User: The target is methionyl-tRNA synthetase: MSHSEVYKWFELYFPQYAGDKVETWFQNGKNSIRIRQKNHQEFIFTFNNEGNWRFETVESFMNGLRGGKK

The starting nanobody, numbered sequentially like the target, is: EVQLLESGGGEVQPGGSLRLSCAASGFTVSTNVMSWYRQAPGKQREWVSTINTLGKTEYAESVKGRFTISRDNAKNTLYLQMSSLRAEDTAVYYCATYSATPTRTFRSGRLYWGQGTLVTVKP

Reply: All structures and outcomes here are computed predictions about the binding interface, not measurements.

User: The binder's A100, in CDR3, has no steady contact with the target. Would A100V strengthen the grip?

Reply: Yes, predicted binding is much stronger, and this candidate becomes the reference, the design that later swaps build on. V100 rests against target W53, so its extra methyl groups probably cover ring surface that alanine cannot reach. Binder K56, R107 and L111 also gain contacts with target L12, Y17 and G51, respectively.

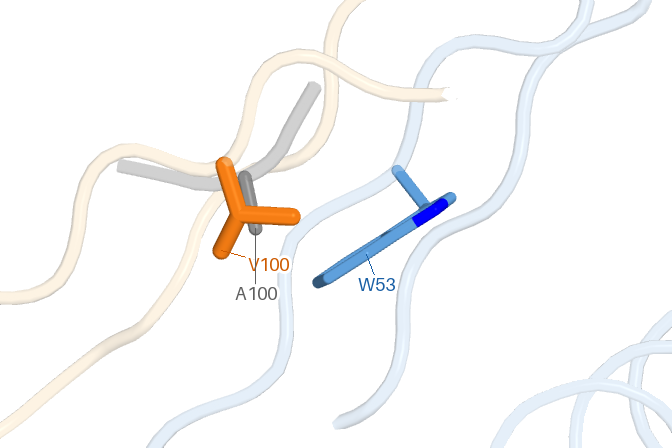
A100V beside target W53, with the old side chain gray, the new one orange and target residues blue. Only one of the repeated predictions is pictured each time, with dashes for its possible hydrogen bonds; the text follows the consensus of the predictions, so the two can differ.

User: Binder L54, in CDR2, touches target P15. Y98, in CDR3, lies against target Y13, G51 and W53, hydrogen-bonding to Y13 and the G51 backbone. Would L54P with Y98I disrupt binding?

Reply: Yes, predicted binding is severely disrupted, so neither swap is kept. No reliable bound arrangement emerges. Isoleucine cannot make tyrosine's side-chain hydrogen bonds, and proline may distort CDR2, so either could be responsible.

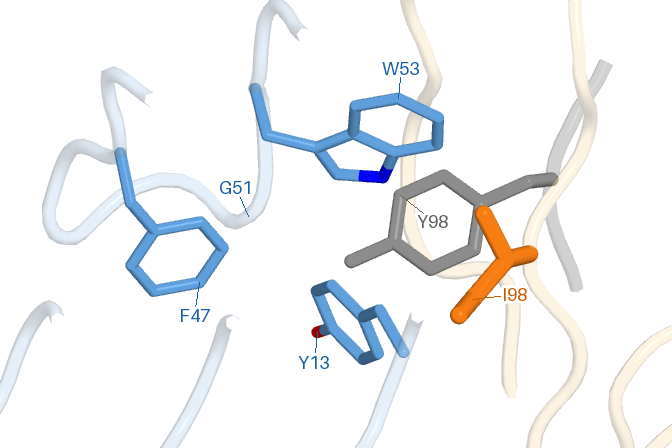
Y98I among target Y13, F47, G51 and W53.

User: In CDR3, L111 touches target G51, and its backbone hydrogen-bonds to target N52. Would L111T be a step backward?

Reply: Yes, modelled binding worsens sharply, and L111 stays. The complex is too uncertain to read contacts from, but a short side chain that branches near the backbone may suit this position poorly.

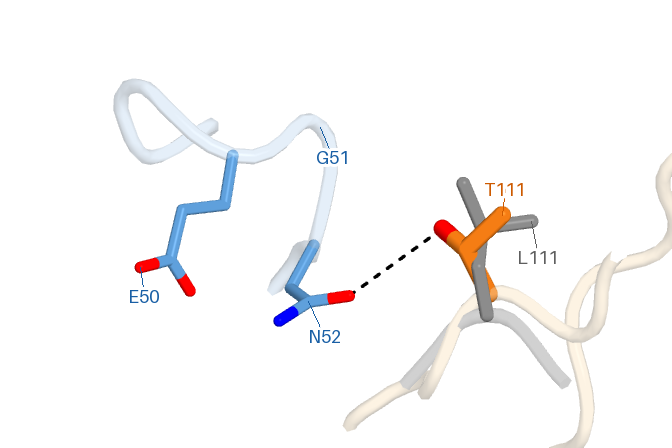
L111T near target E50, G51 and N52.

User: Binder V100 sits against target W53. Where does V100F land relative to the reference?

Reply: Below it in predicted binding, so valine stays. F100 finds no steady contact, and binder Y98 stops packing against target G51. The ring is probably too large for the space valine fills.

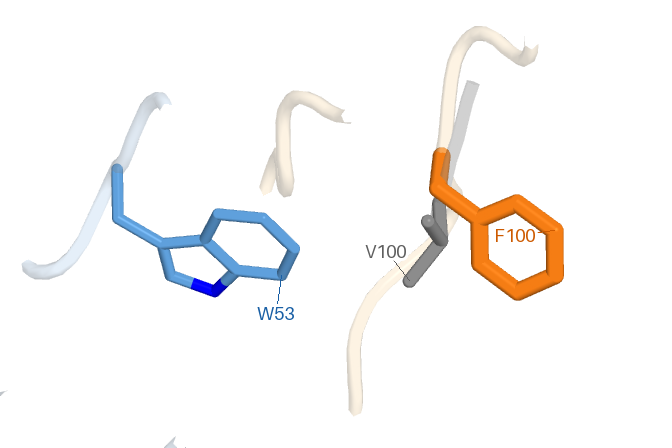
V100F beside target W53.

User: Binder Y98 hydrogen-bonds to target Y13 and G51. R107, also in CDR3, bonds to target Y17, touches W53 and pairs backbones with F55. If the reference acquires Y98F and R107P, which way would binding move?

Reply: Steeply downward, the predictions say, and the reference stands. No trustworthy pose emerges. Each swap removes a hydrogen-bond donor, the tyrosine hydroxyl at 98 and the backbone NH at 107, and either loss could matter.

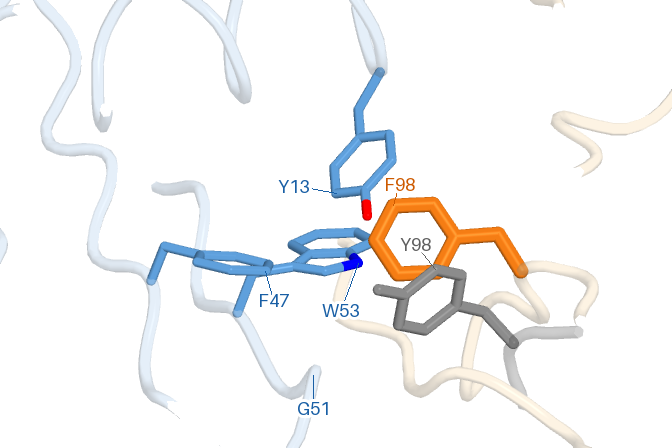
Y98F among target Y13, F47, G51 and W53.

User: F106, in CDR3, lies across target R54 and E56. Would F106I tighten the binder's hold?

Reply: No, the predicted hold weakens, and the swap is dropped. I106 still touches both residues and adds target S60, so the contacts do not explain the loss.

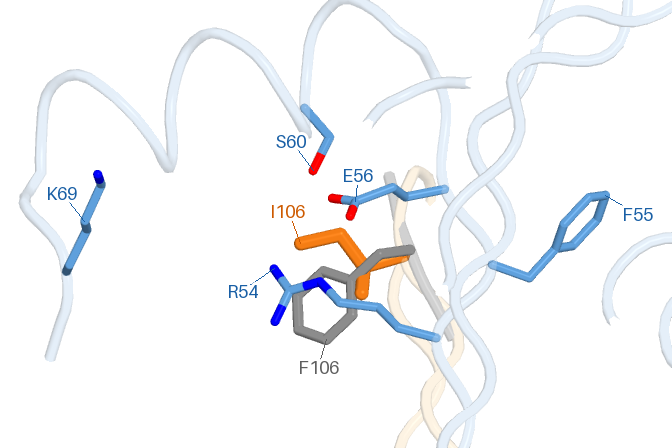
F106I near target R54, E56 and S60.

User: In CDR3, S108 touches target R54, and G109 makes a backbone-to-backbone hydrogen bond with target W53. Would S108W with G109I disrupt binding?

Reply: Yes, computed binding suffers badly, and both are discarded. The binder has no dependable placement. Two bulky neighbors may keep the loop from lying along the target's strand.

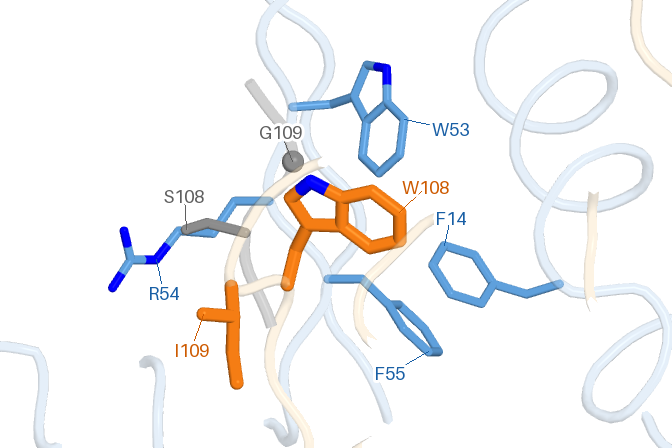
S108W and G109I near target F14, W53, R54 and F55.

User: K56, in CDR2, leans on target L12. Would K56R be a setback?

Reply: Yes, predicted binding worsens, so lysine stays. R56 touches the same helix residue, and the contacts offer no clear reason for the difference.

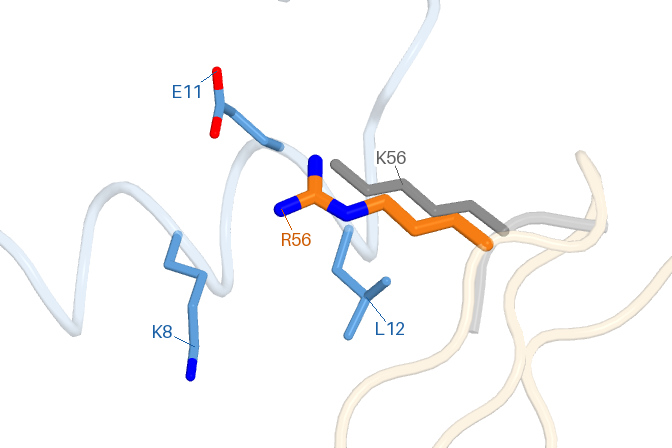
K56R near target K8, E11 and L12.

User: T105, in CDR3, only grazes target E56, T57 and S60, while binder G109 pairs with the backbone of target W53. Where does a candidate with T105S and G109K land?

Reply: Far below the reference in modelled binding, so it is set aside. No convincing complex forms. Lysine in place of glycine is the more drastic change and may crowd the strand, though its effect is not isolated.

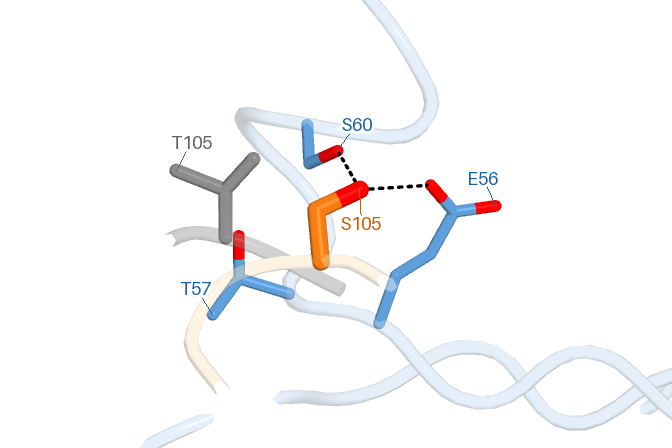
T105S near target E56, T57 and S60.

User: Binder F106 touches target R54 and E56, and binder S108 also touches R54. With F106V and S108I, which way would binding move?

Reply: Upward, by prediction, making this candidate the reference. V106 and I108 keep those partners, and binder T105 now packs against target T57. Valine and isoleucine favor an extended backbone, which might help strand pairing. Yet isoleucine alone at 106 fares worse, so branching is not the whole explanation, and neither swap can take sole credit.

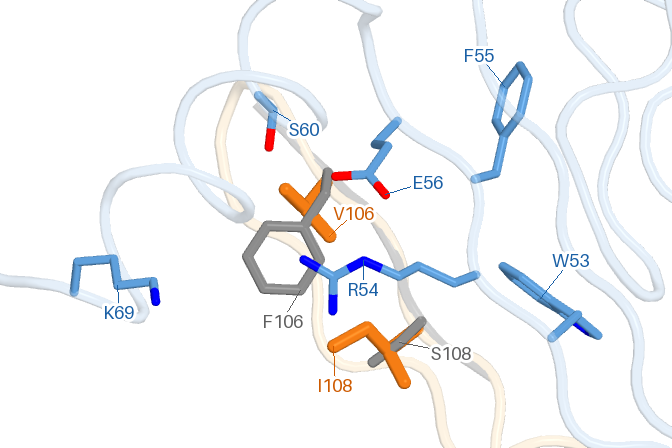
F106V and S108I along target W53, R54, F55 and E56.

User: Binder V100 and G109 both meet target W53, by side chain and backbone respectively. Would V100I with G109N strengthen the grip?

Reply: No, the predicted grip is far weaker, and the reference holds. Both contacts survive, and N109 adds hydrogen bonds to the target backbone at G51 and W53. However, binder Y98 and L111 lose their hold on G51, suggesting that the new contacts displace more useful ones.

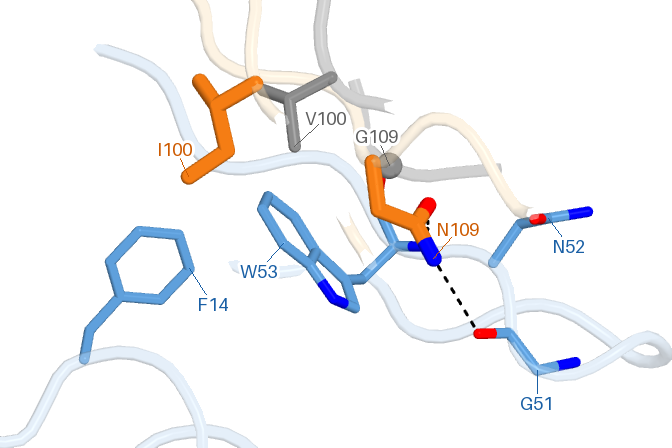
G109N and V100I near target F14, G51, N52 and W53.

User: Next to binder G109 and its bond to target W53, R110 just brushes target N52. Would G109F with R110Q disrupt binding?

Reply: Yes, a large loss is predicted, and neither is kept. The pose is unreliable, so crowding by a ring at 109 is only a plausible guess.

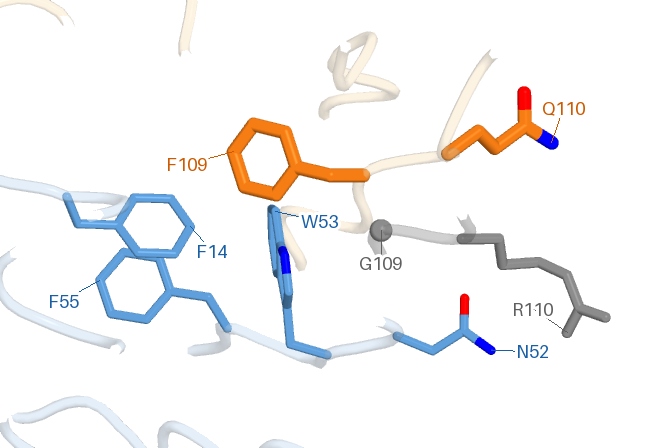
G109F and R110Q near target F14, N52, W53 and F55.

User: Binder Y98 bonds to target Y13 and G51 and touches W53. Binder T105 pairs backbones with target T57, and R107 does so with F55 while contacting Y17 and W53. Would Y98N, T105G and R107L together be a step backward?

Reply: No, they are a predicted step forward and give the new reference. N98 keeps both hydrogen bonds, which the isoleucine and phenylalanine side chains cannot make. G105 and L107 preserve the backbone pairing. L107 gives up target Y17 but nestles against F14, W53 and F55, while binder I108 loses contact with target R54. Leucine plausibly suits that aromatic patch, though the three contributions cannot be separated.

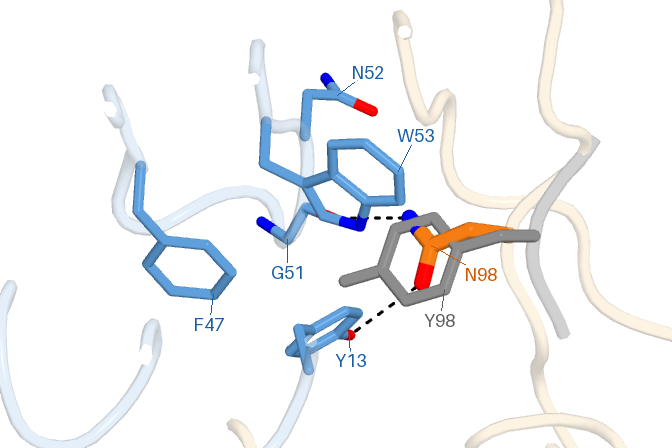
Y98N among target Y13, G51, N52 and W53.

User: In CDR2, the binder's N52 and E58 both touch target L12, and N52 hydrogen-bonds to its backbone. Where does N52H with E58T land?

Reply: Far below the reference in predicted binding, so both are dropped. H52 meets target P15 instead, and T58 hardly reaches L12. Binder L54 and K56 also lose their contacts with P15 and L12. The original pair probably helps seat CDR2 on this helical patch.

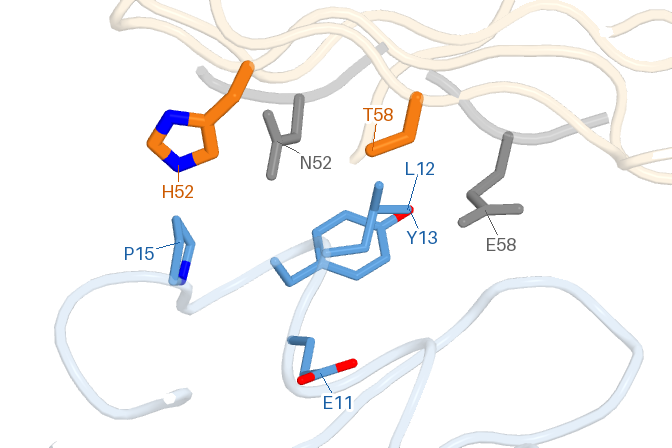
N52H and E58T near target E11, L12, Y13 and P15.

User: T50, in CDR2, skims target W9 and L12. Binder G109 pairs with target W53, and R110 grazes target N52. If the reference gains T50I, G109M and R110T, where would binding go?

Reply: Most likely far downward, by prediction, so the reference is unchanged. On the target, I50 reaches W9 and Y13, M109 lies against Y13 and W53 with its backbone bond intact, and T110 touches N52. But binder N98 loses both hydrogen bonds and its W53 contact, perhaps because methionine intrudes on its space.

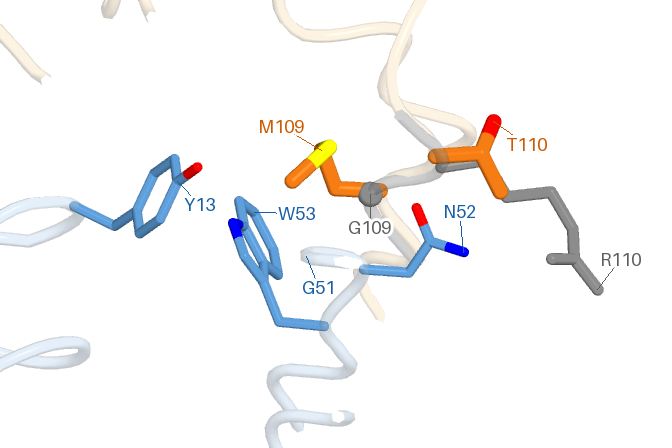
G109M and R110T near target Y13, G51, N52 and W53.

User: In CDR3, the R104 backbone bonds to target S60, while L111 touches target G51 and bonds through its backbone to target N52. Would R104P with L111R strengthen the grip?

Reply: Yes, modelled binding strengthens, and both swaps join the reference. R111 keeps leucine's contacts and adds a hydrogen bond to target Y13. P104 only brushes S60, and binder K56 loses target L12. The new bond may outweigh those losses, or proline may stiffen the loop usefully.

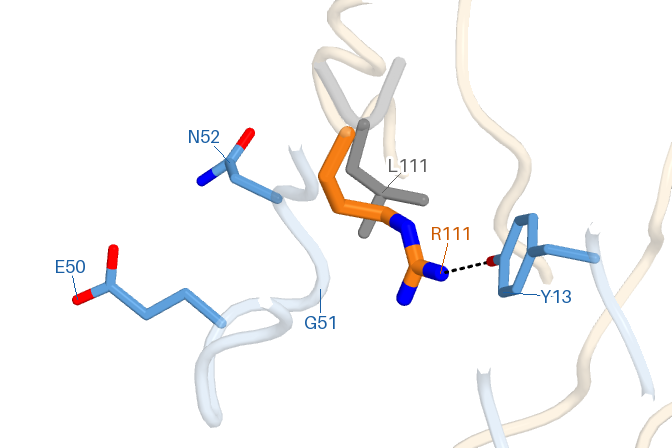
L111R near target Y13, E50, G51 and N52.

User: Which design comes out best overall?

Reply: The one carrying Y98N, A100V, R104P, T105G, F106V, R107L, S108I and L111R. It has a confidently modelled interface and is predicted to bind far better than the start: EVQLLESGGGEVQPGGSLRLSCAASGFTVSTNVMSWYRQAPGKQREWVSTINTLGKTEYAESVKGRFTISRDNAKNTLYLQMSSLRAEDTAVYYCATNSVTPTPGVLIGRRYWGQGTLVTVKP

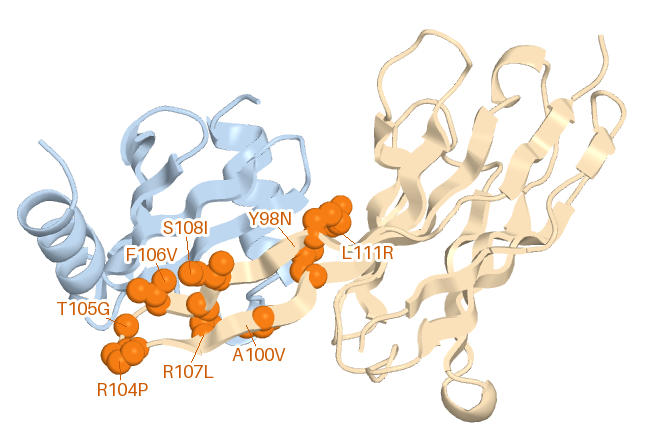
The final complex, with the target pale blue, the binder pale orange and side chains that differ from the start as orange spheres.

User: What does this target want from a binder?

Reply: The predictions favor a CDR3 that runs along the target's strand, with the backbone of binder positions 105, 107, 109 and 111 hydrogen-bonded to target T57, F55, W53 and N52. They also favor modest hydrophobic side chains: valine at 100 against target W53, valine at 106 over R54 and E56, and leucine at 107 among F14, W53 and F55. Near target Y13, they favor hydrogen-bonding side chains at 98 and 111. Of these gains, only V100 is isolated by a single swap.

On the helical side, the favored design keeps binder V33 against target Y13, W47 and T50 against W9, N52 and E58 against L12, and L54 against P15.

The predictions argue against F100, T111 and R56 in the binder, and against F106I alone. Combined swaps also caution against proline at 107, losing the hydrogen bonds at 98 and disturbing CDR2. Glycine looks safest at 109: every candidate that replaces it is predicted to bind far worse, although each carries at least one other swap.